Fitting a nanobody to an antibiotic biosynthesis monooxygenase

How can one binder cover a surface where oily side chains lie among charged and polar ones? Burying hydrocarbon is generally favorable, but burying a polar group costs energy unless it finds a partner. A largely helical site on an antibiotic biosynthesis monooxygenase from sordariomyceta posed this problem for a 112-residue nanobody.

Target sequence: MASTTTTTTTTKSGEPERALPNFYQMPGSATVFLEEAKVDVHAITIINTFVLKSSNEAELFLENWQRDSDFMRKQYGMLSTQLHRALGEASNMFVNVTQWESTKAFREAFHNPEFQMHLKNFPAGTHVYPVLLKKIAMPNACTA

Starting nanobody: EVQLVESGGGLVQAGGSLRLSCVASGITLRGNFLAWYRQPPGNERDWVATILLDVTDYADSVKGRFTVSRDNAKNTLYLQMNSLEPEDTATYYCWDLQNAIWGQGTLVTVSS

Structure prediction before any mutation:
Amino acid sequence: MASTTTTTTTTKSGEPERALPNFYQMPGSATVFLEEAKVDVHAITIINTFVLKSSNEAELFLENWQRDSDFMRKQYGMLSTQLHRALGEASNMFVNVTQWESTKAFREAFHNPEFQMHLKNFPAGTHVYPVLLKKIAMPNACTA
Amino acid sequence: EVQLVESGGGLVQAGGSLRLSCVASGITLRGNFLAWYRQPPGNERDWVATILLDVTDYADSVKGRFTVSRDNAKNTLYLQMNSLEPEDTATYYCWDLQNAIWGQGTLVTVSS
């Protein structure tokens, strides 16, 4: 079957307006997030730190987030999501904190092509630093 | 123009092997989120294998039998398929998520 070429909206300079973010390993994490997703772990937190090319892309980022959120919240095992923006005038950093039932649920959603198409809607030049986490219980400080 | 072109499909007997190639033009595959999917006759596309940040991952049904790899010098994504079974019969597509483009597909038929 012949593939359909995806039409990309471009800026005045001819660069695409939306793209897949560039994935980076978060400093201090032991492995790339996709490797961590292979191990079955329950009740995980996934934190995505997004750094936009500049604050000028924030409106596009938020518009895309709003459109994509209904789809993302329907994924099996997606429990909650909360988007944050770094404080400070004109900041270009956002942090999304999500709770997932398990790494298996996340891995299954991640490899769905429809899920992947939502990943391409970020403003061009966005960097993302995903990390998968589990809660740690510390006596008299926090619970798991 | 950006294109992905698969090749290497064909008819093979169960237990056999094939190597699929996906050659990119108009783009570079280095560092891209790349995958293989397959569509069995009359069914939806199923995920087969992914390569991202040089990490590979496989669907349970093909793990241990299939290997995905990339040759950056040839701008080509490969899928080595060993120990083929009739249920592996499908049209195989390469997928470049970075550019949101599918290849045209190559048919693999595994006969018993």
């Amino acid at each position: 079957m012949a593939s359909t070429t995806t039409t990309t909206t471009t800026t005045k300079s001819g660069e695409p307006e939306r793209a897949l973010p560039n994935f980076y390993q978060m400093p201090g994490s032991a492995t790339v997030f996709l490797e961590e997703a292979k191990v079955d772990v329950h009740a995980i937190t996934i934190i995505n730190t997004f750094v936009l090319k500049s604050s000028n892309e924030a409106e596009l980022f938020l518009e895309n987030w709003q459109r994509d959120s209904d789809f993302m919240r329907k994924q099996y095992g997606m429990l909650s999501t909360q988007l944050h923006r770094a404080l400070g005038e004109a900041s270009n950093m956002f942090v999304n904190v999500t709770q997932w039932e398990s790494t298996k649920a996340f891995r299954e959603a991640f490899h769905n092509p429809e899920f992947q198409m939502h990943l391409k809607n970020f403003p061009a030049g966005t960097h993302v630093y995903p990390v998968l986490l589990k809660k740690i219980a510390m006596p008299n400080a926090c619970t798991a | 123009e950006v294109q992905l072109v698969e090749s290497g499909g064909g008819l093979v007997q169960a237990g056999g092997s094939l190597r699929l190639s996906c050659v990119a033009s108009g783009i570079t595959l280095r560092g891209n989120f790349l995958a293989w999917y397959r569509q069995p006759p009359g069914n939806e596309r199923d995920w087969v294998a992914t390569i991202l940040l040089d990490v590979t991952d496989y669907a349970d049904s093909v793990k241990g039998r299939f290997t995905v790899s990339r040759d950056n010098a040839k701008n080509t994504l490969y899928l080595q398929m060993n120990s083929l079974e009739p249920e592996d019969t499908a049209t195989y597509y390469c997928w470049d998520l970075q550019n949101a483009i599918w290849g045209q597909g190559t048919l693999v038929t595994v006969s018993s």

Nothing was measured; all structures and outcomes here were computed predictions. Residues are numbered sequentially along each chain, without an antibody numbering scheme. Each candidate was made from, and compared with, the best design so far, called the working design.

Candidate 1. Thr50Leu replaced a CDR2 threonine that touched and hydrogen-bonded to target His111. Its predicted effect on binding was an improvement, and it entered the working design. Leucine gave up the hydrogen bond but still lay against His111, while binder Leu97 and Gln98 gained backbone hydrogen bonds to target Lys120. Extra nonpolar surface and a small shift in seating may have outweighed the lost bond.

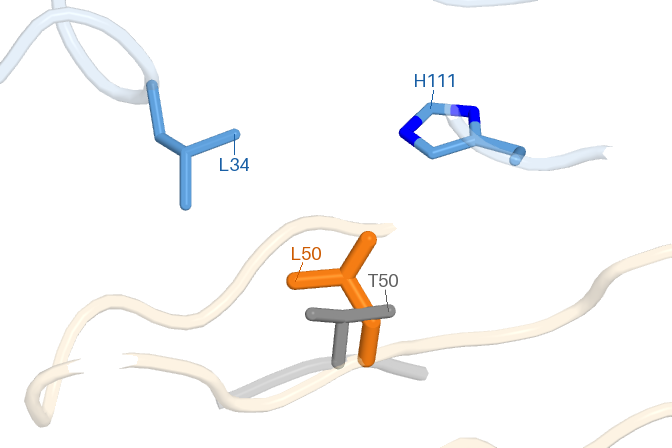
Thr50Leu, with the old side chain gray, the new one orange, and target Leu34 and His111 blue. Dashes in these pictures mark polar contacts in a single prediction; the text goes by what most predictions agree on, which may be fewer bonds.

Candidate 2. Phe33Leu removed a CDR1 ring that rested on target Phe110 and Gln116. In summary, the prediction was an improvement, and the replacement was carried forward. Leucine kept both partners, although binder Gln98 lost touch with target Leu20. The smaller side chain perhaps fitted the same space more comfortably.

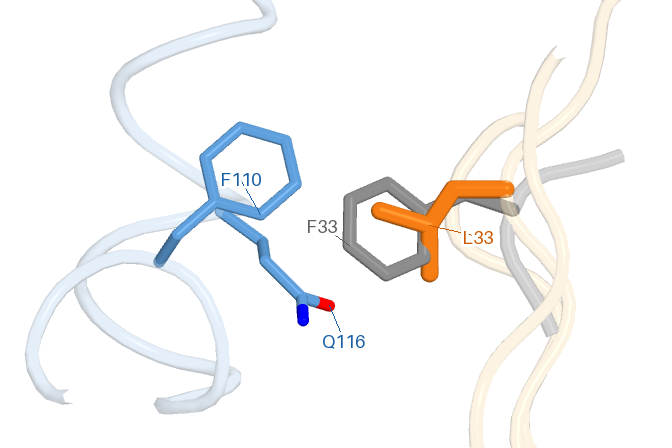
Phe33Leu beside target Phe110 and Gln116.

Candidate 3. Leu97Ile altered a CDR3 leucine that contacted target Leu20, Gln116 and Met117. The computed consequence was weakened binding, so leucine stayed. Isoleucine traded Met117 for target Leu119, and contacts shifted in all three binder loops. Branching nearer the backbone may have disturbed the fit.

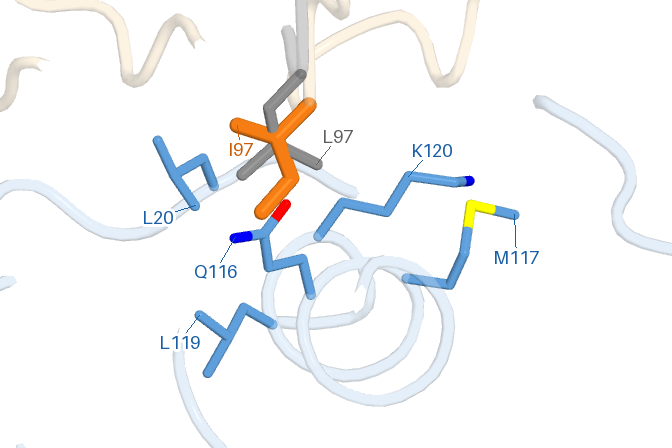
Leu97Ile with target Leu20, Gln116, Met117 and Leu119.

Candidate 4. Tyr58Asp changed a CDR2 residue whose backbone hydrogen-bonded to target Arg107. For this variant, predicted binding persisted about unchanged, and tyrosine was retained. The backbone bond survived, and binder Asp60 gained a salt bridge to Arg107. Such a pair may add little when water competes for the charges.

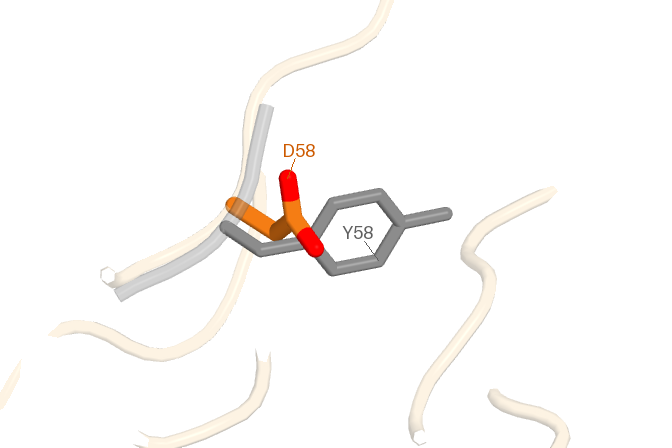
Tyr58Asp, with no target residue close enough to draw.

Candidate 5. Tyr58Phe took the hydroxyl off the same residue, whose only link was that backbone bond. Carrying it, the nanobody was predicted to bind much like the working design, which stayed as it was. The bond to target Arg107 again remained, suggesting that the side chain mattered little here.

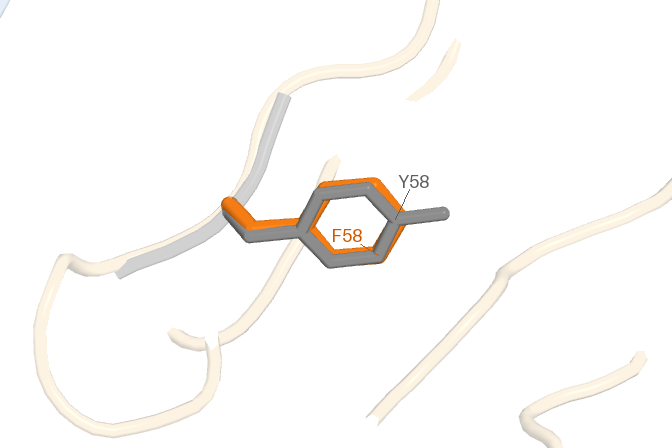
Tyr58Phe, with no target residue within drawing range.

Candidate 6. Val55Ile enlarged a CDR2 valine nestled against target Val32, Leu34 and Glu35. The result was modelled as a poorer binder than the working design and was set aside. Isoleucine lost Glu35, and binder Leu52 came away from target Leu34. The added carbon may have crowded the loop.

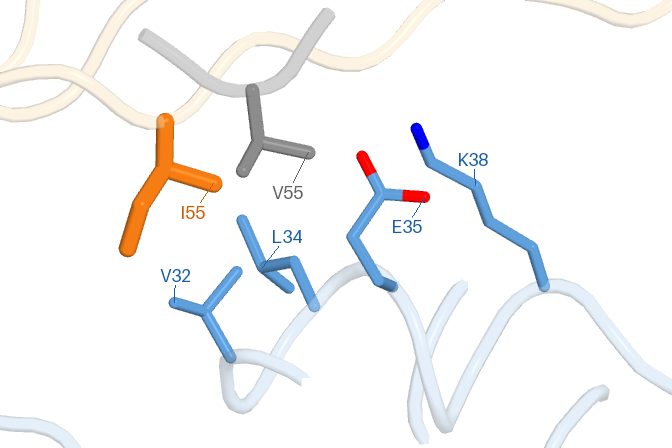
Val55Ile with target Val32, Leu34 and Glu35.

Candidate 7. Ala100Leu added bulk where a CDR3 alanine touched target Met117. Its predicted effect was a large impairment, and alanine stayed. Leucine reached target Lys120 as well, but binder Tyr37 lost its hydrogen bond to target Gln116, and binder Trp95 and Leu97 parted from target Pro113 and Met117, respectively. The larger group seemed to pry its neighbors away.

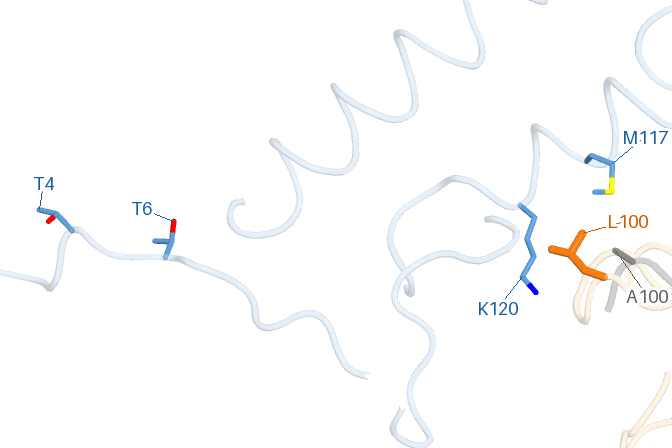
Ala100Leu near target Thr4, Thr6, Met117 and Lys120.

Candidate 8. Leu97Phe put a ring where leucine met target Leu20, Gln116 and Met117. The prediction amounted to a severe setback, and the candidate was dropped. It could not be placed reliably on the target, so its contacts offered no explanation. A rigid ring may simply have been too bulky.

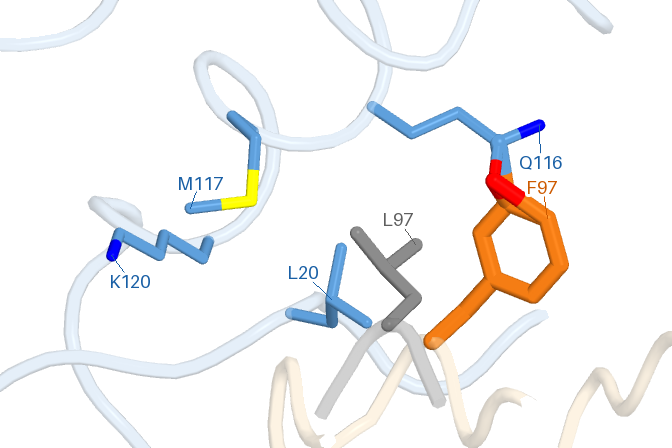
Leu97Phe with target Leu20, Gln116, Met117 and Lys120.

Candidate 9. Asp57Tyr replaced a CDR2 aspartate with three target partners: a salt bridge to Arg107, a hydrogen bond to His111 and contact with Lys38. The computed consequence was greatly weakened binding, so aspartate remained. No dependable arrangement of the complex emerged. Lost charge, added bulk or both could have been responsible.

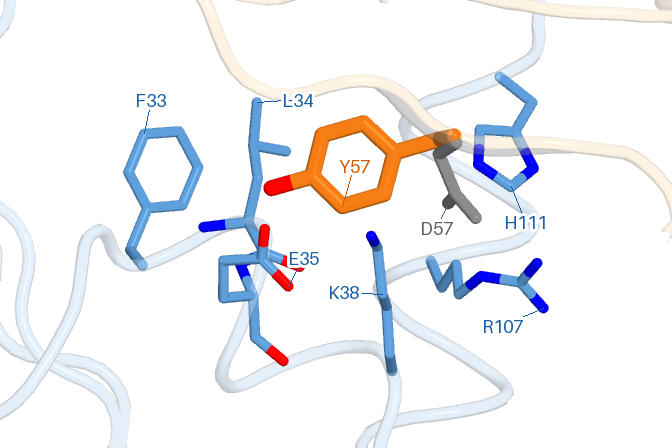
Asp57Tyr laid onto the earlier design's pose, near target Lys38, Arg107 and His111.

Candidate 10. Asp57Asn exchanged that same partner of target Lys38, Arg107 and His111 for a neutral amide. For this variant, predicted binding deteriorated sharply, and it was discarded. Its placement was also uncertain. Because asparagine is nearly the size of aspartate, the two replacements together pointed to a need for negative charge beside these basic target residues.

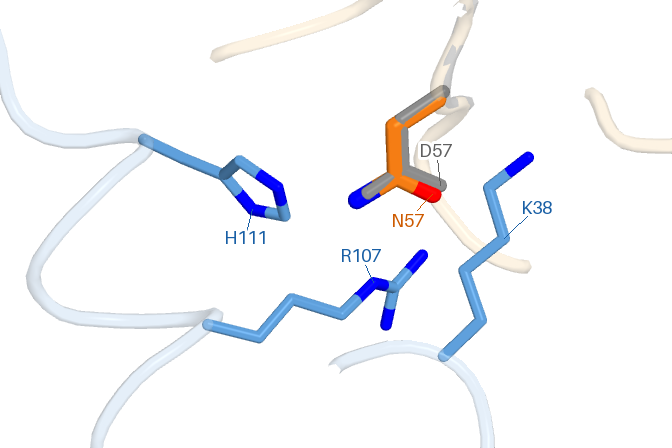
Asp57Asn laid onto the earlier design's pose, near target Lys38, Arg107 and His111.

Candidate 11. Leu52His changed a CDR2 leucine lying against target Leu34 and Phe110. Carrying it, the nanobody was predicted to bind far more weakly than the working design, which kept leucine. The modelled geometry was too uncertain to interpret. A polar ring plausibly suited these oily neighbors poorly.

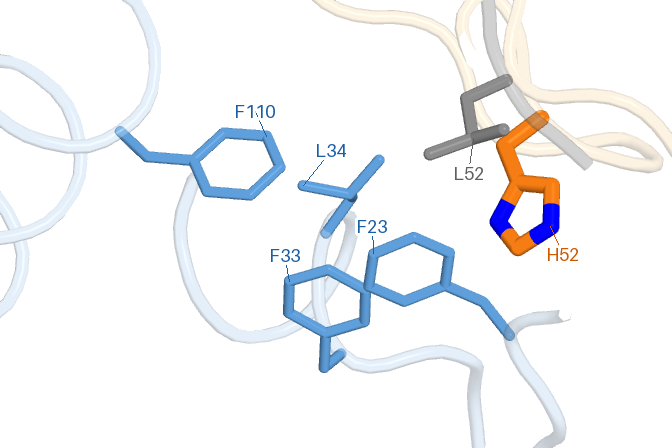
Leu52His among target Phe23, Phe33, Leu34 and Phe110.

Candidate 12. Leu97Met introduced an unbranched chain where leucine touched target Leu20, Gln116 and Met117. It was modelled as a much poorer binder than the working design and was not kept. Like isoleucine, methionine swapped Met117 for target Leu119, and binder Val55 also lost target Leu34. Leucine's shape appeared to matter, although the contacts did not explain the size of the drop.

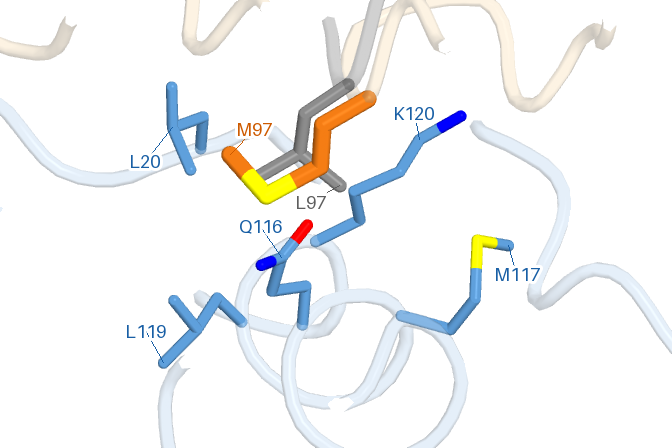
Leu97Met with target Leu20, Gln116, Met117 and Leu119.

Candidate 13. Val55Leu lengthened the side chain facing target Val32, Leu34 and Glu35. Its predicted effect was an impairment, and valine stayed. As with isoleucine, the Glu35 contact vanished and binder Leu52 left target Leu34; binder Tyr37 also lost its hydrogen bond to target Gln116. Space here seemed limited.

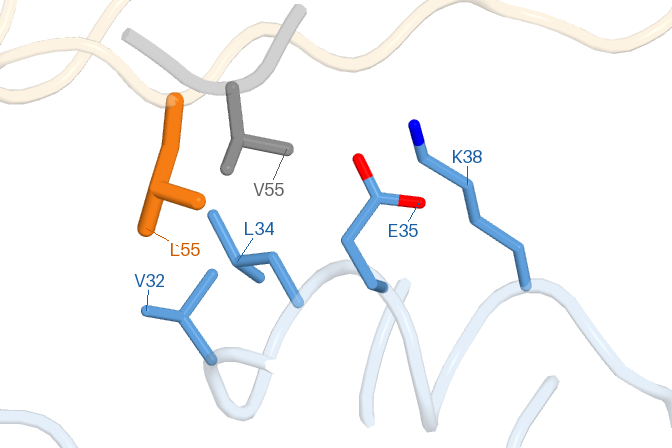
Val55Leu with target Val32, Leu34 and Glu35.

Candidate 14. Leu33Asp placed a charge where the binder's leucine met target Phe110 and Gln116. In sum, the prediction was a major setback, and leucine was retained. No trustworthy binding geometry was found. Stripping water from a carboxylate beside a phenyl ring was probably costly.

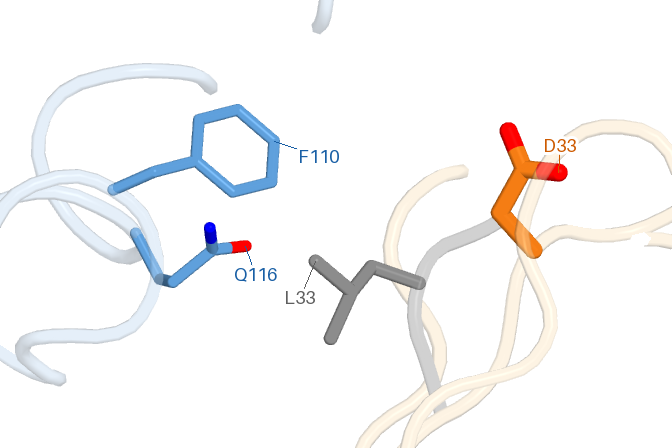
Leu33Asp beside target Phe110 and Gln116.

Candidate 15. Leu52Ile moved the branch point of the side chain touching target Leu34 and Phe110. The computed consequence was weakened binding, and the candidate was set aside. Isoleucine lost both partners and met only target Phe23. Nonpolar character apparently was not enough without a matching shape.

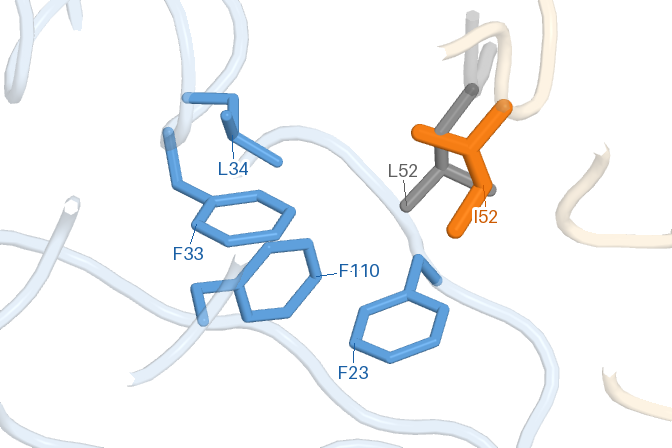
Leu52Ile among target Phe23, Phe33, Leu34 and Phe110.

Candidate 16. Leu52Trp put a broad indole ring in place of the leucine against target Leu34 and Phe110. For this variant, predicted binding improved, and it became the working design. Tryptophan held both partners and added target Phe23. Binder Leu53 gained target Leu34, while contact with target Leu20 passed from binder Leu97 to Gln98. The ring probably spanned a hydrophobic patch that the smaller residues covered only partly.

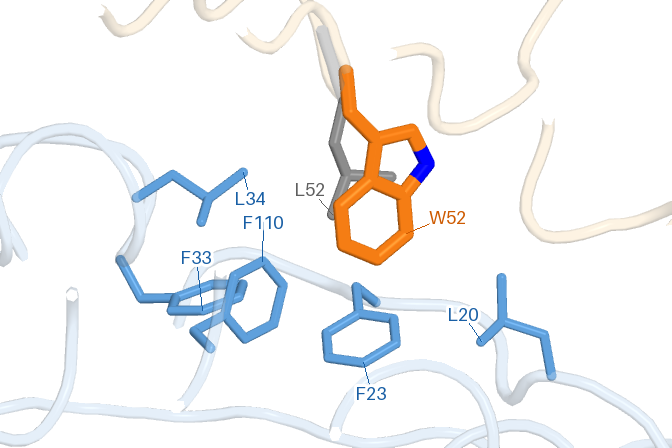
Leu52Trp among target Leu20, Phe23, Phe33, Leu34 and Phe110.

Candidate 17. Val55Ser set a small polar group where valine met target Val32, Leu34 and Glu35. Carrying it, the nanobody was expected to bind far more weakly than the working design, so valine remained. Serine hydrogen-bonded to Glu35 but lost both nonpolar partners, and binder Tyr58 lost its backbone bond to target Arg107. The new hydrogen bond apparently could not repay those losses.

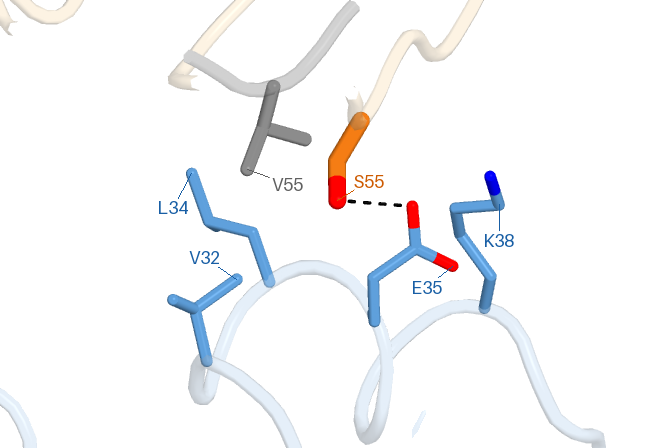
Val55Ser with target Val32, Leu34 and Glu35.

The best design overall carried Phe33Leu/Thr50Leu/Leu52Trp. It was predicted to bind far better than the starting nanobody, and its interface was modelled with confidence.

Final sequence: EVQLVESGGGLVQAGGSLRLSCVASGITLRGNLLAWYRQPPGNERDWVALIWLDVTDYADSVKGRFTVSRDNAKNTLYLQMNSLEPEDTATYYCWDLQNAIWGQGTLVTVSS

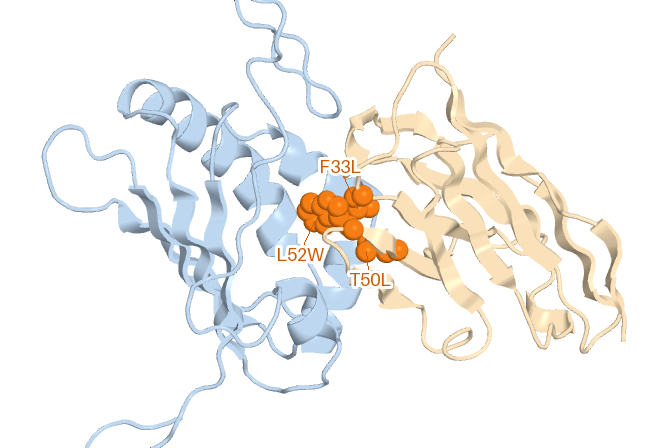
The final complex, with the target pale blue, the binder pale orange and the Phe33Leu/Thr50Leu/Leu52Trp side chains as orange spheres.

For this target, the predictions favored a nonpolar cluster around its Phe110: leucines at binder positions 33 and 50, and a tryptophan at 52 that also reached target Phe23 and Leu34. Beside it, they favored a negative charge at binder position 57, paired with target Arg107. Shape appeared decisive at binder Val55, against target Val32, Leu34 and Glu35, and at binder Leu97 and the small Ala100, near target Met117. Binder position 58 made contact through its backbone and tolerated both replacements tried. Binder Tyr37, Trp47, Trp95 and Trp102 also lined the interface but were never varied.

The predictions argued against polar replacements at binder positions 33, 52 and 55, loss of the charge at 57, extra bulk at 55 or 100, and exchanging leucine for isoleucine, methionine or phenylalanine at 97.